The binder covered a mostly helical surface of the cowpox A-type inclusion protein from monkeypox virus. The surface ran from a methionine and a tryptophan near the start of the chain to a stretch of aromatic and aliphatic side chains mixed with acidic ones. All structures and binding outcomes here came from computation, not from experiment.

Target: MKSMLIWKRDRIMDLDRHLNDCKNGNGASSEEVNRLKTRIRDLERSLEIFSKDESELYSAYKTELGNAREQISNLQESLRRERESDKTDSYYRRELTRERNKIVELKKRT

Starting binder: SESKRIYRLTKRKYKLAKEDAHEVIEENGPKDVINHLIEIFEIIIILGKSIIAGNPDDPKLRKKSRKLIKKAKAMIKLLENN

Co-folded model of the target and the binder:
């Protein structure tokens, strides 16, 4: 998660080095120096915003993950209850069939 | 309102991450930086889907969120091709 922060920081350092080279070098225009200063300021702002926005985004993601885990837990419990109900119903159907068969057998003796 | 706040946060992050992605691609950024951006767009997609699931009665918010998901998926494809 730090890769973009390192990338932005390295770009700022590279631009600052380039700016210093322009200030010390021949032929650099004041327009180029001002352009570099503006780019550095924009990147510094971008780095601050990226760090803050990433923290907020991951907080929202963690909340959604927690909600999803809770929903899965609730669905698993509901499914367990359905399976227990099916077993109970199957048991009673089996018992009812057993009793019906006894009646049929008893009726054959007369 | 909480879903609209999360949508605005997610949209803002999408816009900033898109700008970052174009810069990283243009400057041939390293694989771990590209993968970090892909992860961010994946989180945007997850949050977009959560907003849609949580707001059945808000068709405007759902439509906006679907558009955001589509855009984030396109950015992942762009990054994967680099």
């Amino acid at each position: 998660m730090k890769s973009m922060l390192i990338w932005k920081r390295d770009r700022i350092m590279d631009l600052d080095r380039h700016l210093n080279d322009c200030k010390n070098g021949n032929g650099a225009s004041s327009e180029e120096v001002n352009r570099l200063k503006t780019r550095i300021r924009d990147l510094e702002r971008s780095l601050e915003i990226f760090s803050k926005d990433e923290s907020e985004l991951y907080s929202a993601y963690k909340t959604e993950l927690g909600n999803a885990r809770e929903q899965i837990s609730n669905l698993q419990e509901s499914l367990r209850r359905e399976r227990e109900s099916d077993k109970t119903d199957s048991y009673y159907r089996r018992e009812l069939t057993r009793e019906r068969n006894k009646i049929v057998e008893l009726k054959k003796r007369t | 309102s909480e879903s609209k706040r999360i949508y605005r946060l997610t949209k803002r992050k999408y816009k900033l991450a898109k700008e970052d992605a174009h810069e990283v691609i243009e400057e041939n950024g390293p694989k771990d930086v590209i993968n970090h951006l892909i992860e961010i767009f994946e989180i945007i997609i997850i949050l977009g889907k959560s907003i849609i699931a949580g707001n059945p009665d808000d068709p405007k918010l759902r439509k906006k969120s679907r558009k955001l998901i589509k855009k984030a998926k396109a950015m992942i494809k762009l990054l994967e091709n680099n």

The binder met this surface with two helices. On the first, Asp20 and Glu23 paired with the target's Lys8 and Arg11, and Val24 touched its Met4 and Trp7. The second ran from that same patch past the target's Phe50, Leu57 and Tyr61 to Glu64. Each step altered the parent, meaning the best binder up to that point.

## Step 1: Asp20Ile

Asp20Ile gave a much worse predicted binder. Asp20 had rested against the target's Met4 and formed a salt bridge with its Lys8. Isoleucine could not supply that charge, a likely cost, and the variant had no reliable docked arrangement.

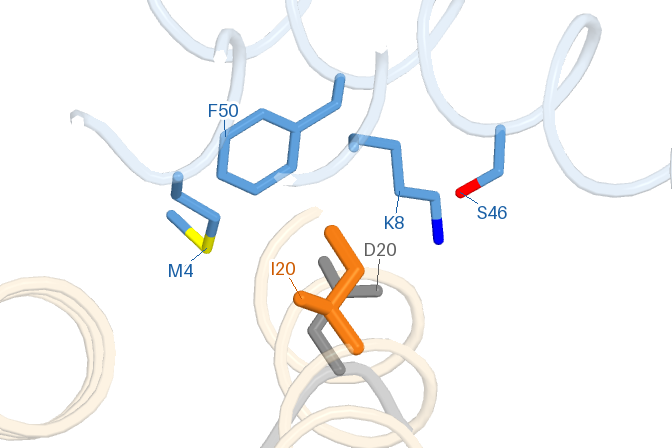
Asp20Ile with target Met4, Lys8, Ser46 and Phe50, showing the old side chain in gray, the new one in orange and target residues in blue. Here and below, any dashes link polar atoms that lie close in one sampled model; the description keeps to bonds found in a majority of the models.

## Step 2: Leu16Met/Val24Trp/Gly29Trp

Leu16Met/Val24Trp/Gly29Trp greatly weakened predicted binding to the target. Val24 had sat against the target's Met4 and Trp7, while Leu16 only grazed its Ile49 and Asp53, and the loop residue Gly29 its Trp7. The variant could not be placed with confidence. The new indole rings may have crowded the Trp7 region, but no change could be blamed individually.

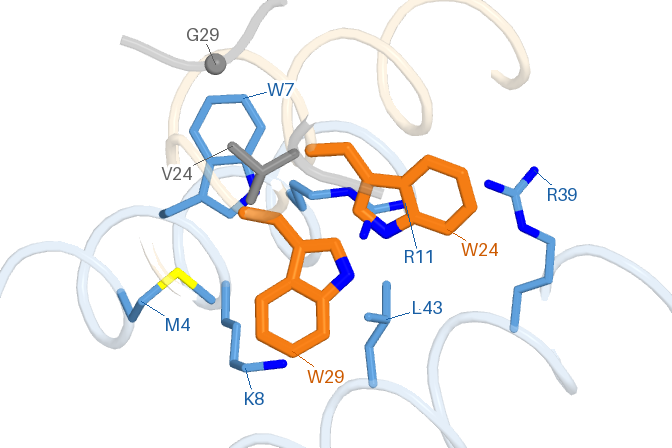
Gly29Trp and Val24Trp, overlaid on the parent's pose, near target Met4, Trp7, Lys8 and Arg11.

## Step 3: Ile40Tyr

With Ile40Tyr, the modelled association with the target seemed to deteriorate. Ile40, on the second helix, had leaned on the target's Phe50. The larger tyrosine perhaps lacked room in this parent, although the resulting complex was too uncertain to show it.

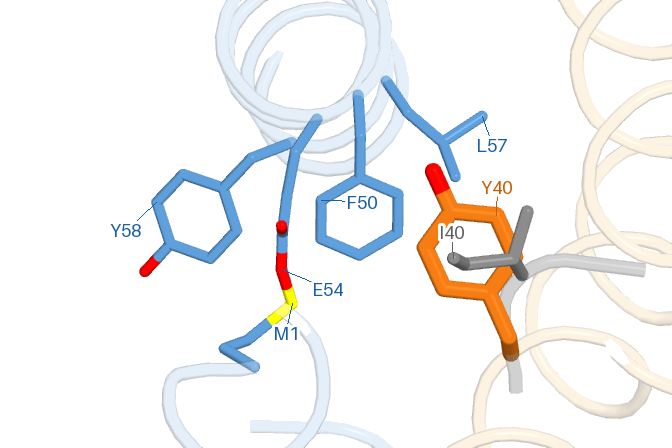
Ile40Tyr with target Phe50, Glu54, Leu57 and Tyr58.

## Step 4: Val33Phe

Val33Phe made a far worse binder in the prediction. Val33, early in the second helix, had nestled among the target's Ser3, Met4 and Trp7. No dependable binding mode remained, suggesting that a phenyl ring was too large for a space that valine filled.

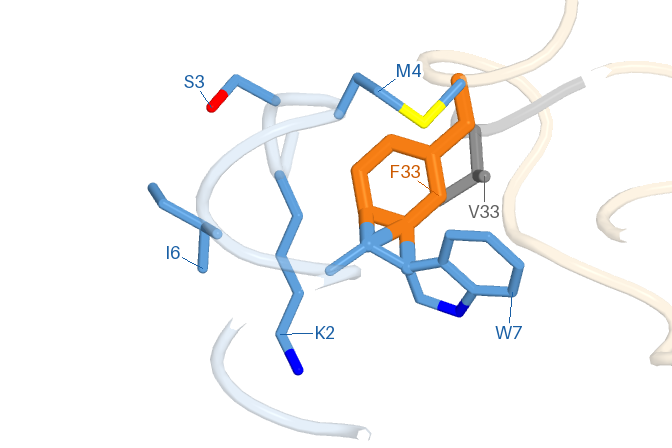
Val33Phe with target Ser3, Met4 and Trp7.

## Step 5: Glu23Ala

Glu23Ala weakened computed binding to the target. Glu23 had lain along the target's Arg11 and formed a salt bridge with it, whereas alanine only brushed Arg11 and Trp7. Both the reach and the charge of glutamate probably mattered.

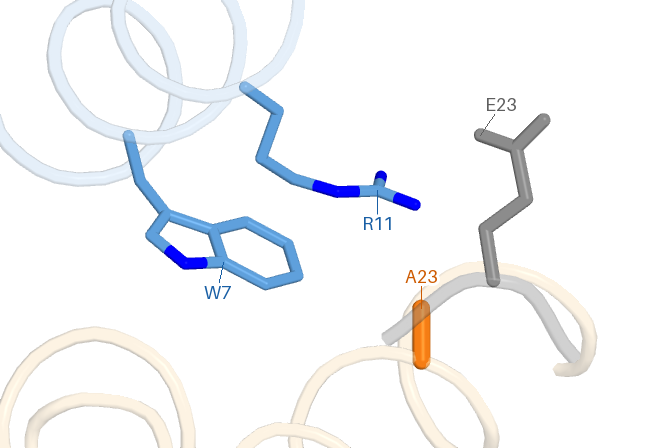
Glu23Ala with target Trp7 and Arg11.

## Step 6: Leu16Lys

With Leu16Lys, the predicted association seemed to deteriorate sharply. Leu16, on the first helix, had made only marginal contact with the target's Ile49 and Asp53, and the variant's placement was uncertain. Losing such light contacts did not explain so large a drop.

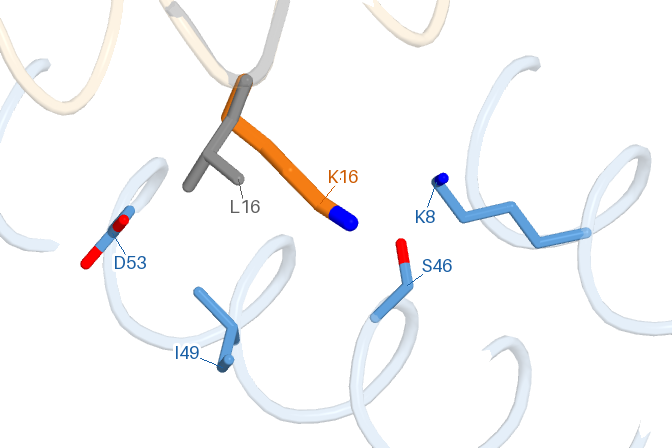
Leu16Lys, overlaid on the parent's pose, with target Lys8, Ser46, Ile49 and Asp53.

## Step 7: Arg12Glu

Arg12Glu brought essentially no change in predicted binding. Arg12 had formed salt bridges with the target's Asp53 and Glu56, while glutamate made no lasting contact. The binder's neighboring Lys13 took over those bridges, which plausibly cushioned the charge reversal. Binder Leu9 lost target Glu56, and binder Leu47 lost target Leu57.

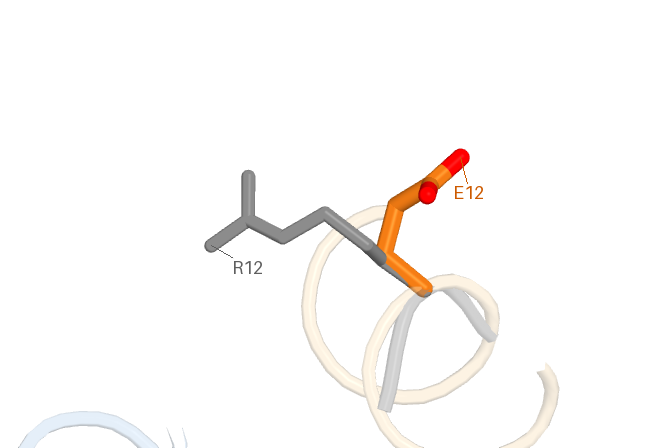
Arg12Glu, with the parent overlaid on the new pose and no target residue near enough to draw.

## Step 8: Arg12Met

Arg12Met left modelled binding about unchanged. Methionine also failed to engage the target, and the binder's Lys13 again paired with target Asp53 and Glu56. Binder Glu39 and Ile43 let go of target Tyr58, and binder Leu47 of target Leu57. Arg12 appeared dispensable, at least with a lysine beside it. The starting design remained the parent.

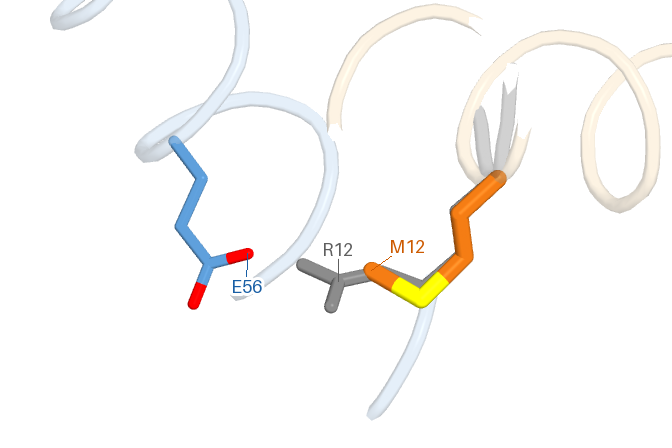
Arg12Met, with the parent overlaid on the new pose, near target Glu56.

## Step 9: Lys13Ala

With Lys13Ala, the computed association seemed to improve. Lys13 had lain against the target's Asp53 and Leu57 without a salt bridge, and alanine kept only the Leu57 contact. Binder Leu16 now settled onto target Ile49 and Asp53, and binder Ile44 reached target Leu57. Removing a long, charged side chain may have let the helices sit closer. This variant became the parent.

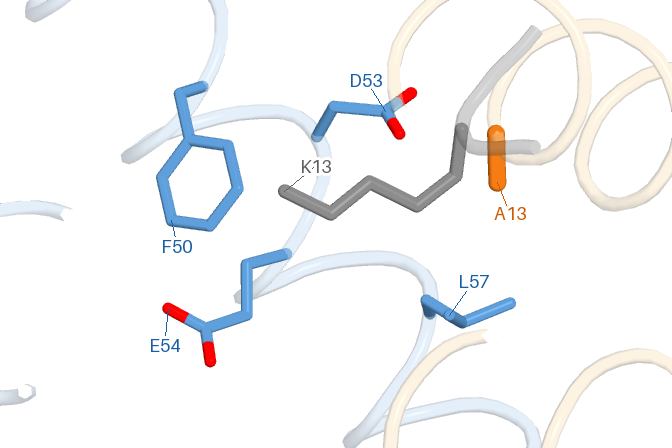
Lys13Ala with target Phe50, Asp53, Glu54 and Leu57.

## Step 10: Ile40Tyr

Ile40Tyr, now made alongside Ala13, gave a better predicted binder. Where isoleucine had touched only the target's Phe50, tyrosine spread across Phe50, Glu54 and Leu57. Binder Leu16 lost its newly gained contacts, and binder Ile43 left target Leu57.

The same change had hurt in step 3, and the parents differed only at position 13. Since that residue also faced target Leu57, shortening it plausibly made room for the ring. Tyr40 was carried forward with Ala13.

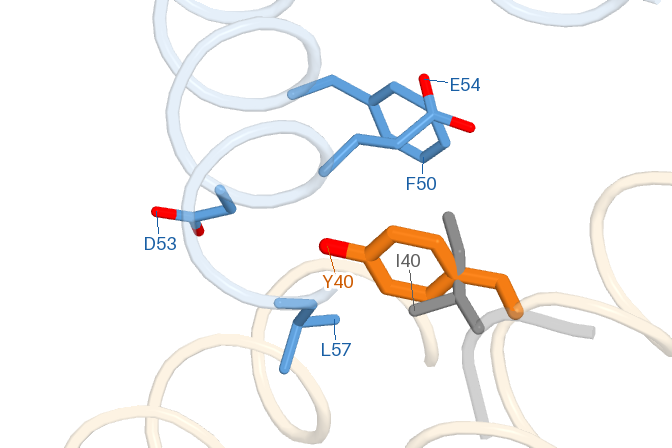
Ile40Tyr with target Phe50, Asp53, Glu54 and Leu57.

## Step 11: Ile46Asp

Ile46Asp left predicted binding roughly unchanged. In this parent, Ile46 on the second helix touched the target's Tyr61, Leu106 and Arg109, and aspartate retained only Tyr61. Tolerance of a charge suggested a partly exposed position whose other contacts added little. The change was not kept.

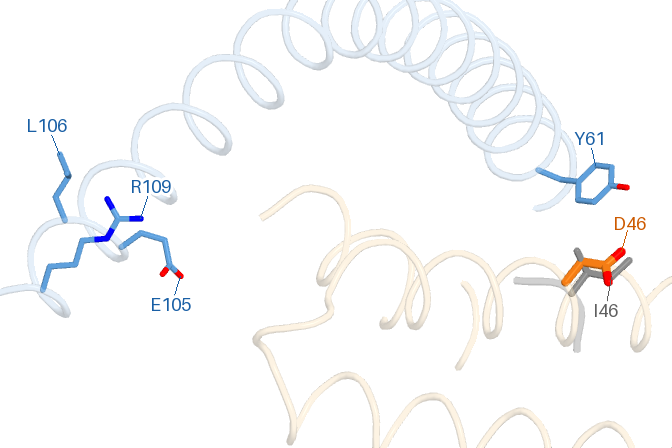
Ile46Asp with target Tyr61, Leu106 and Arg109.

## Step 12: Asp20Ile

With Asp20Ile on the current parent, the modelled association seemed to deteriorate severely. Isoleucine gave up the target's Met4 and the salt bridge to its Lys8, touching its Phe50 instead. Binder Glu23 picked up target Lys8, and binder Leu16 gained target Ile49 and Phe50, but binder Val24 lost target Met4 and binder His36 lost Phe50. As in step 1, a hydrophobic side chain appeared a poor substitute for this acid.

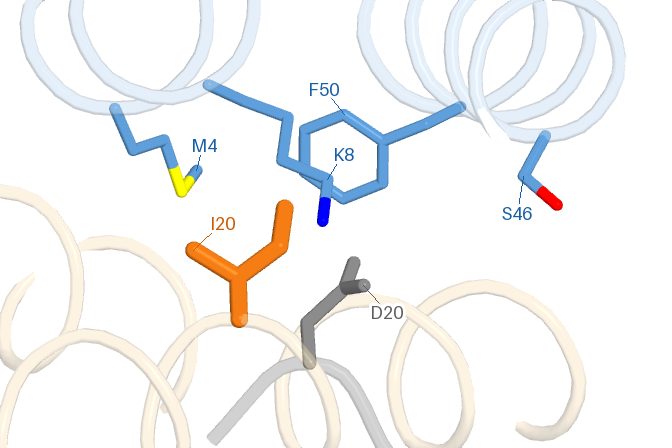
Asp20Ile with target Met4, Lys8, Ser46 and Phe50.

## Step 13: Leu16Lys/Glu19Gln/Val24Ala

Leu16Lys/Glu19Gln/Val24Ala produced a much worse predicted binder. Lys16 made firmer contact than leucine with the target's Ile49 and Asp53, including a salt bridge to Asp53. Position 19 stayed clear of the target, and Ala24 kept target Trp7 but lost Met4.

Elsewhere, binder Glu27, Tyr40 and Leu9 lost target Trp7, Phe50 and Leu57, respectively, while binder His36 gained target Met1 and binder Ile43 regained Leu57. Thinner hydrophobic packing may have outweighed the new bridge, though the changes could not be judged separately.

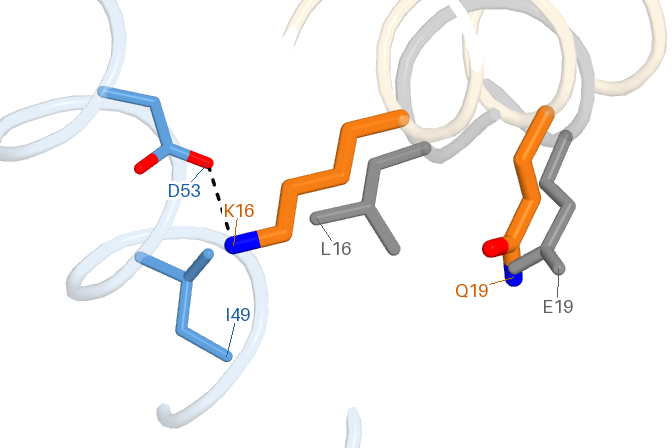
Leu16Lys and Glu19Gln with target Ile49 and Asp53.

## Step 14: Leu9Val/Leu16Lys/Gly54Lys

Leu9Val/Leu16Lys/Gly54Lys strengthened predicted binding to the target. Val9 kept target Glu56 but lost Leu57, which binder Thr10 now touched. Lys16 replaced leucine's glancing contacts by lying across the target's Ser46, Ile49 and Phe50 and hydrogen bonding to Ser46, despite coming near the like-charged target Lys8. Binder Lys54 formed a salt bridge with target Glu64, where glycine had made no stable contact.

Binder Leu37 gained target Phe50 as binder His36 lost it, and binder Tyr40 added a hydrogen bond to the backbone of target Glu54. No single change could take the credit, especially as Lys16 had appeared in two much poorer variants. The whole set passed into the new parent.

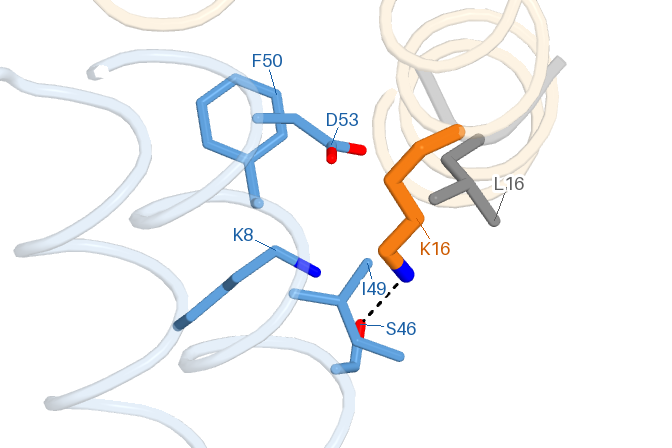
Leu16Lys with target Lys8, Ser46, Ile49, Phe50 and Asp53.

## Step 15: Thr10Leu/Asp32Arg/His36Ile

With Thr10Leu/Asp32Arg/His36Ile, the computed association seemed to deteriorate markedly. Thr10 had touched the target's Leu57, and Asp32 had hydrogen bonded to its Ser3. His36 had covered target Lys2, Ser3 and Met4 while hydrogen bonding to the Met4 backbone and to Glu54. No trustworthy complex emerged. Isoleucine could not reproduce those bonds, a plausible cause that the accompanying changes left unproven.

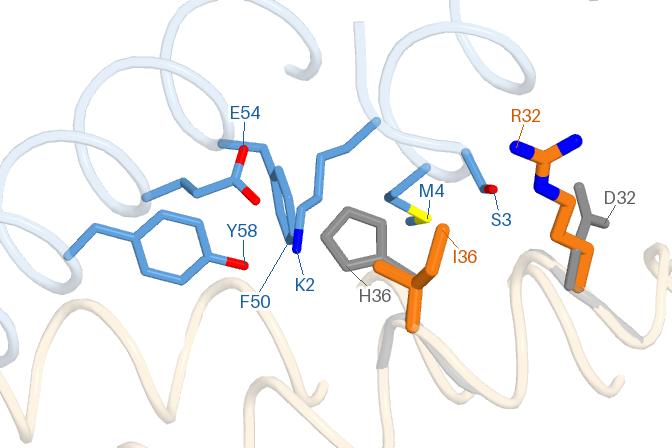
His36Ile and Asp32Arg, overlaid on the parent's pose, near target Lys2, Ser3, Met4 and Glu54.

## Step 16: Leu47Lys

Leu47Lys resulted in a far worse predicted binder. Leu47, on the second helix, had covered the target's Leu57 and Ala60, and lysine held only Leu57. Binder Thr10 also lost target Leu57, and binder Arg12 its bridge to target Glu56. New contacts from binder Ala13 to target Asp53 and from binder His36 to target Phe50 did not make up for it. A charge probably suited this nonpolar patch poorly.

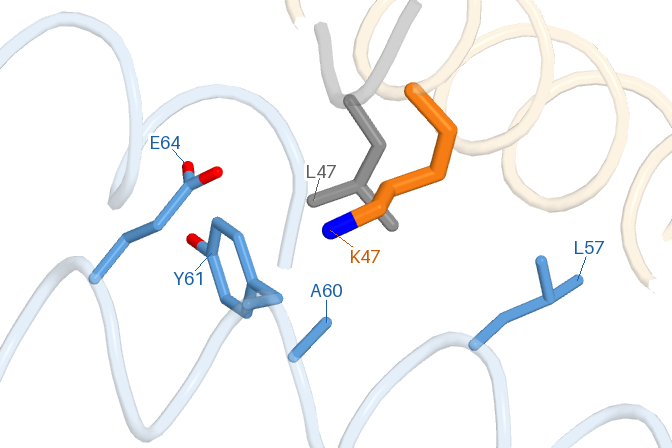
Leu47Lys with target Leu57, Ala60, Tyr61 and Glu64.

## What the target favored

The best design came from step 14 and carried Leu9Val/Lys13Ala/Leu16Lys/Ile40Tyr/Gly54Lys. It was predicted to bind far better than the starting design, with a confidently modelled interface.

Final binder: SESKRIYRVTKRAYKKAKEDAHEVIEENGPKDVINHLIEYFEIIIILGKSIIAKNPDDPKLRKKSRKLIKKAKAMIKLLENN

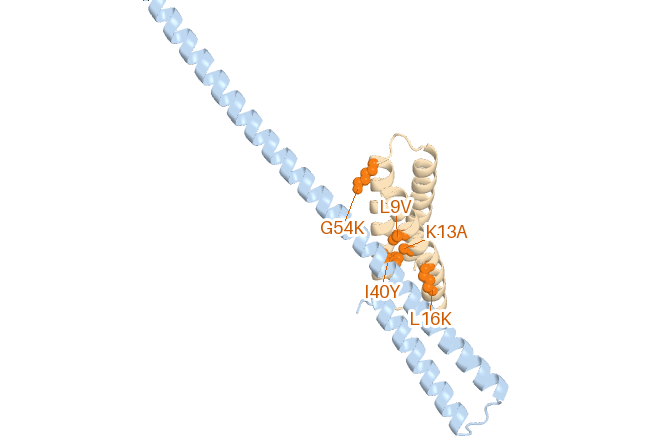
The final complex, with the target in pale blue, the binder in pale orange and the side chains that differ from the start as orange spheres.

The predictions favored compact hydrophobic side chains, Val24 and Val33, against the target's Met4 and Trp7, and acids at binder positions 20 and 23 facing its Lys8 and Arg11. Around the target's Phe50, Leu57 and Ala60, they favored a nonpolar Leu47 and a small Ala13 paired with an aromatic Tyr40.

The best model also held hydrogen bonds from binder Asp32 and His36 to the start of the target chain, and from binder Ser50 to target Glu64, though none was tested alone. The binder's Val9, Lys16 and Lys54 were supported only as a set. Its positions 12 and 46 tolerated quite different chemistry in the parents where they were tried.

The predictions argued against a bulky ring at binder position 33, removal of the acid at 20 or 23, and lysine at 47. They also cautioned against judging a side chain apart from its neighbors, since Tyr40 helped only once Lys13 had become alanine.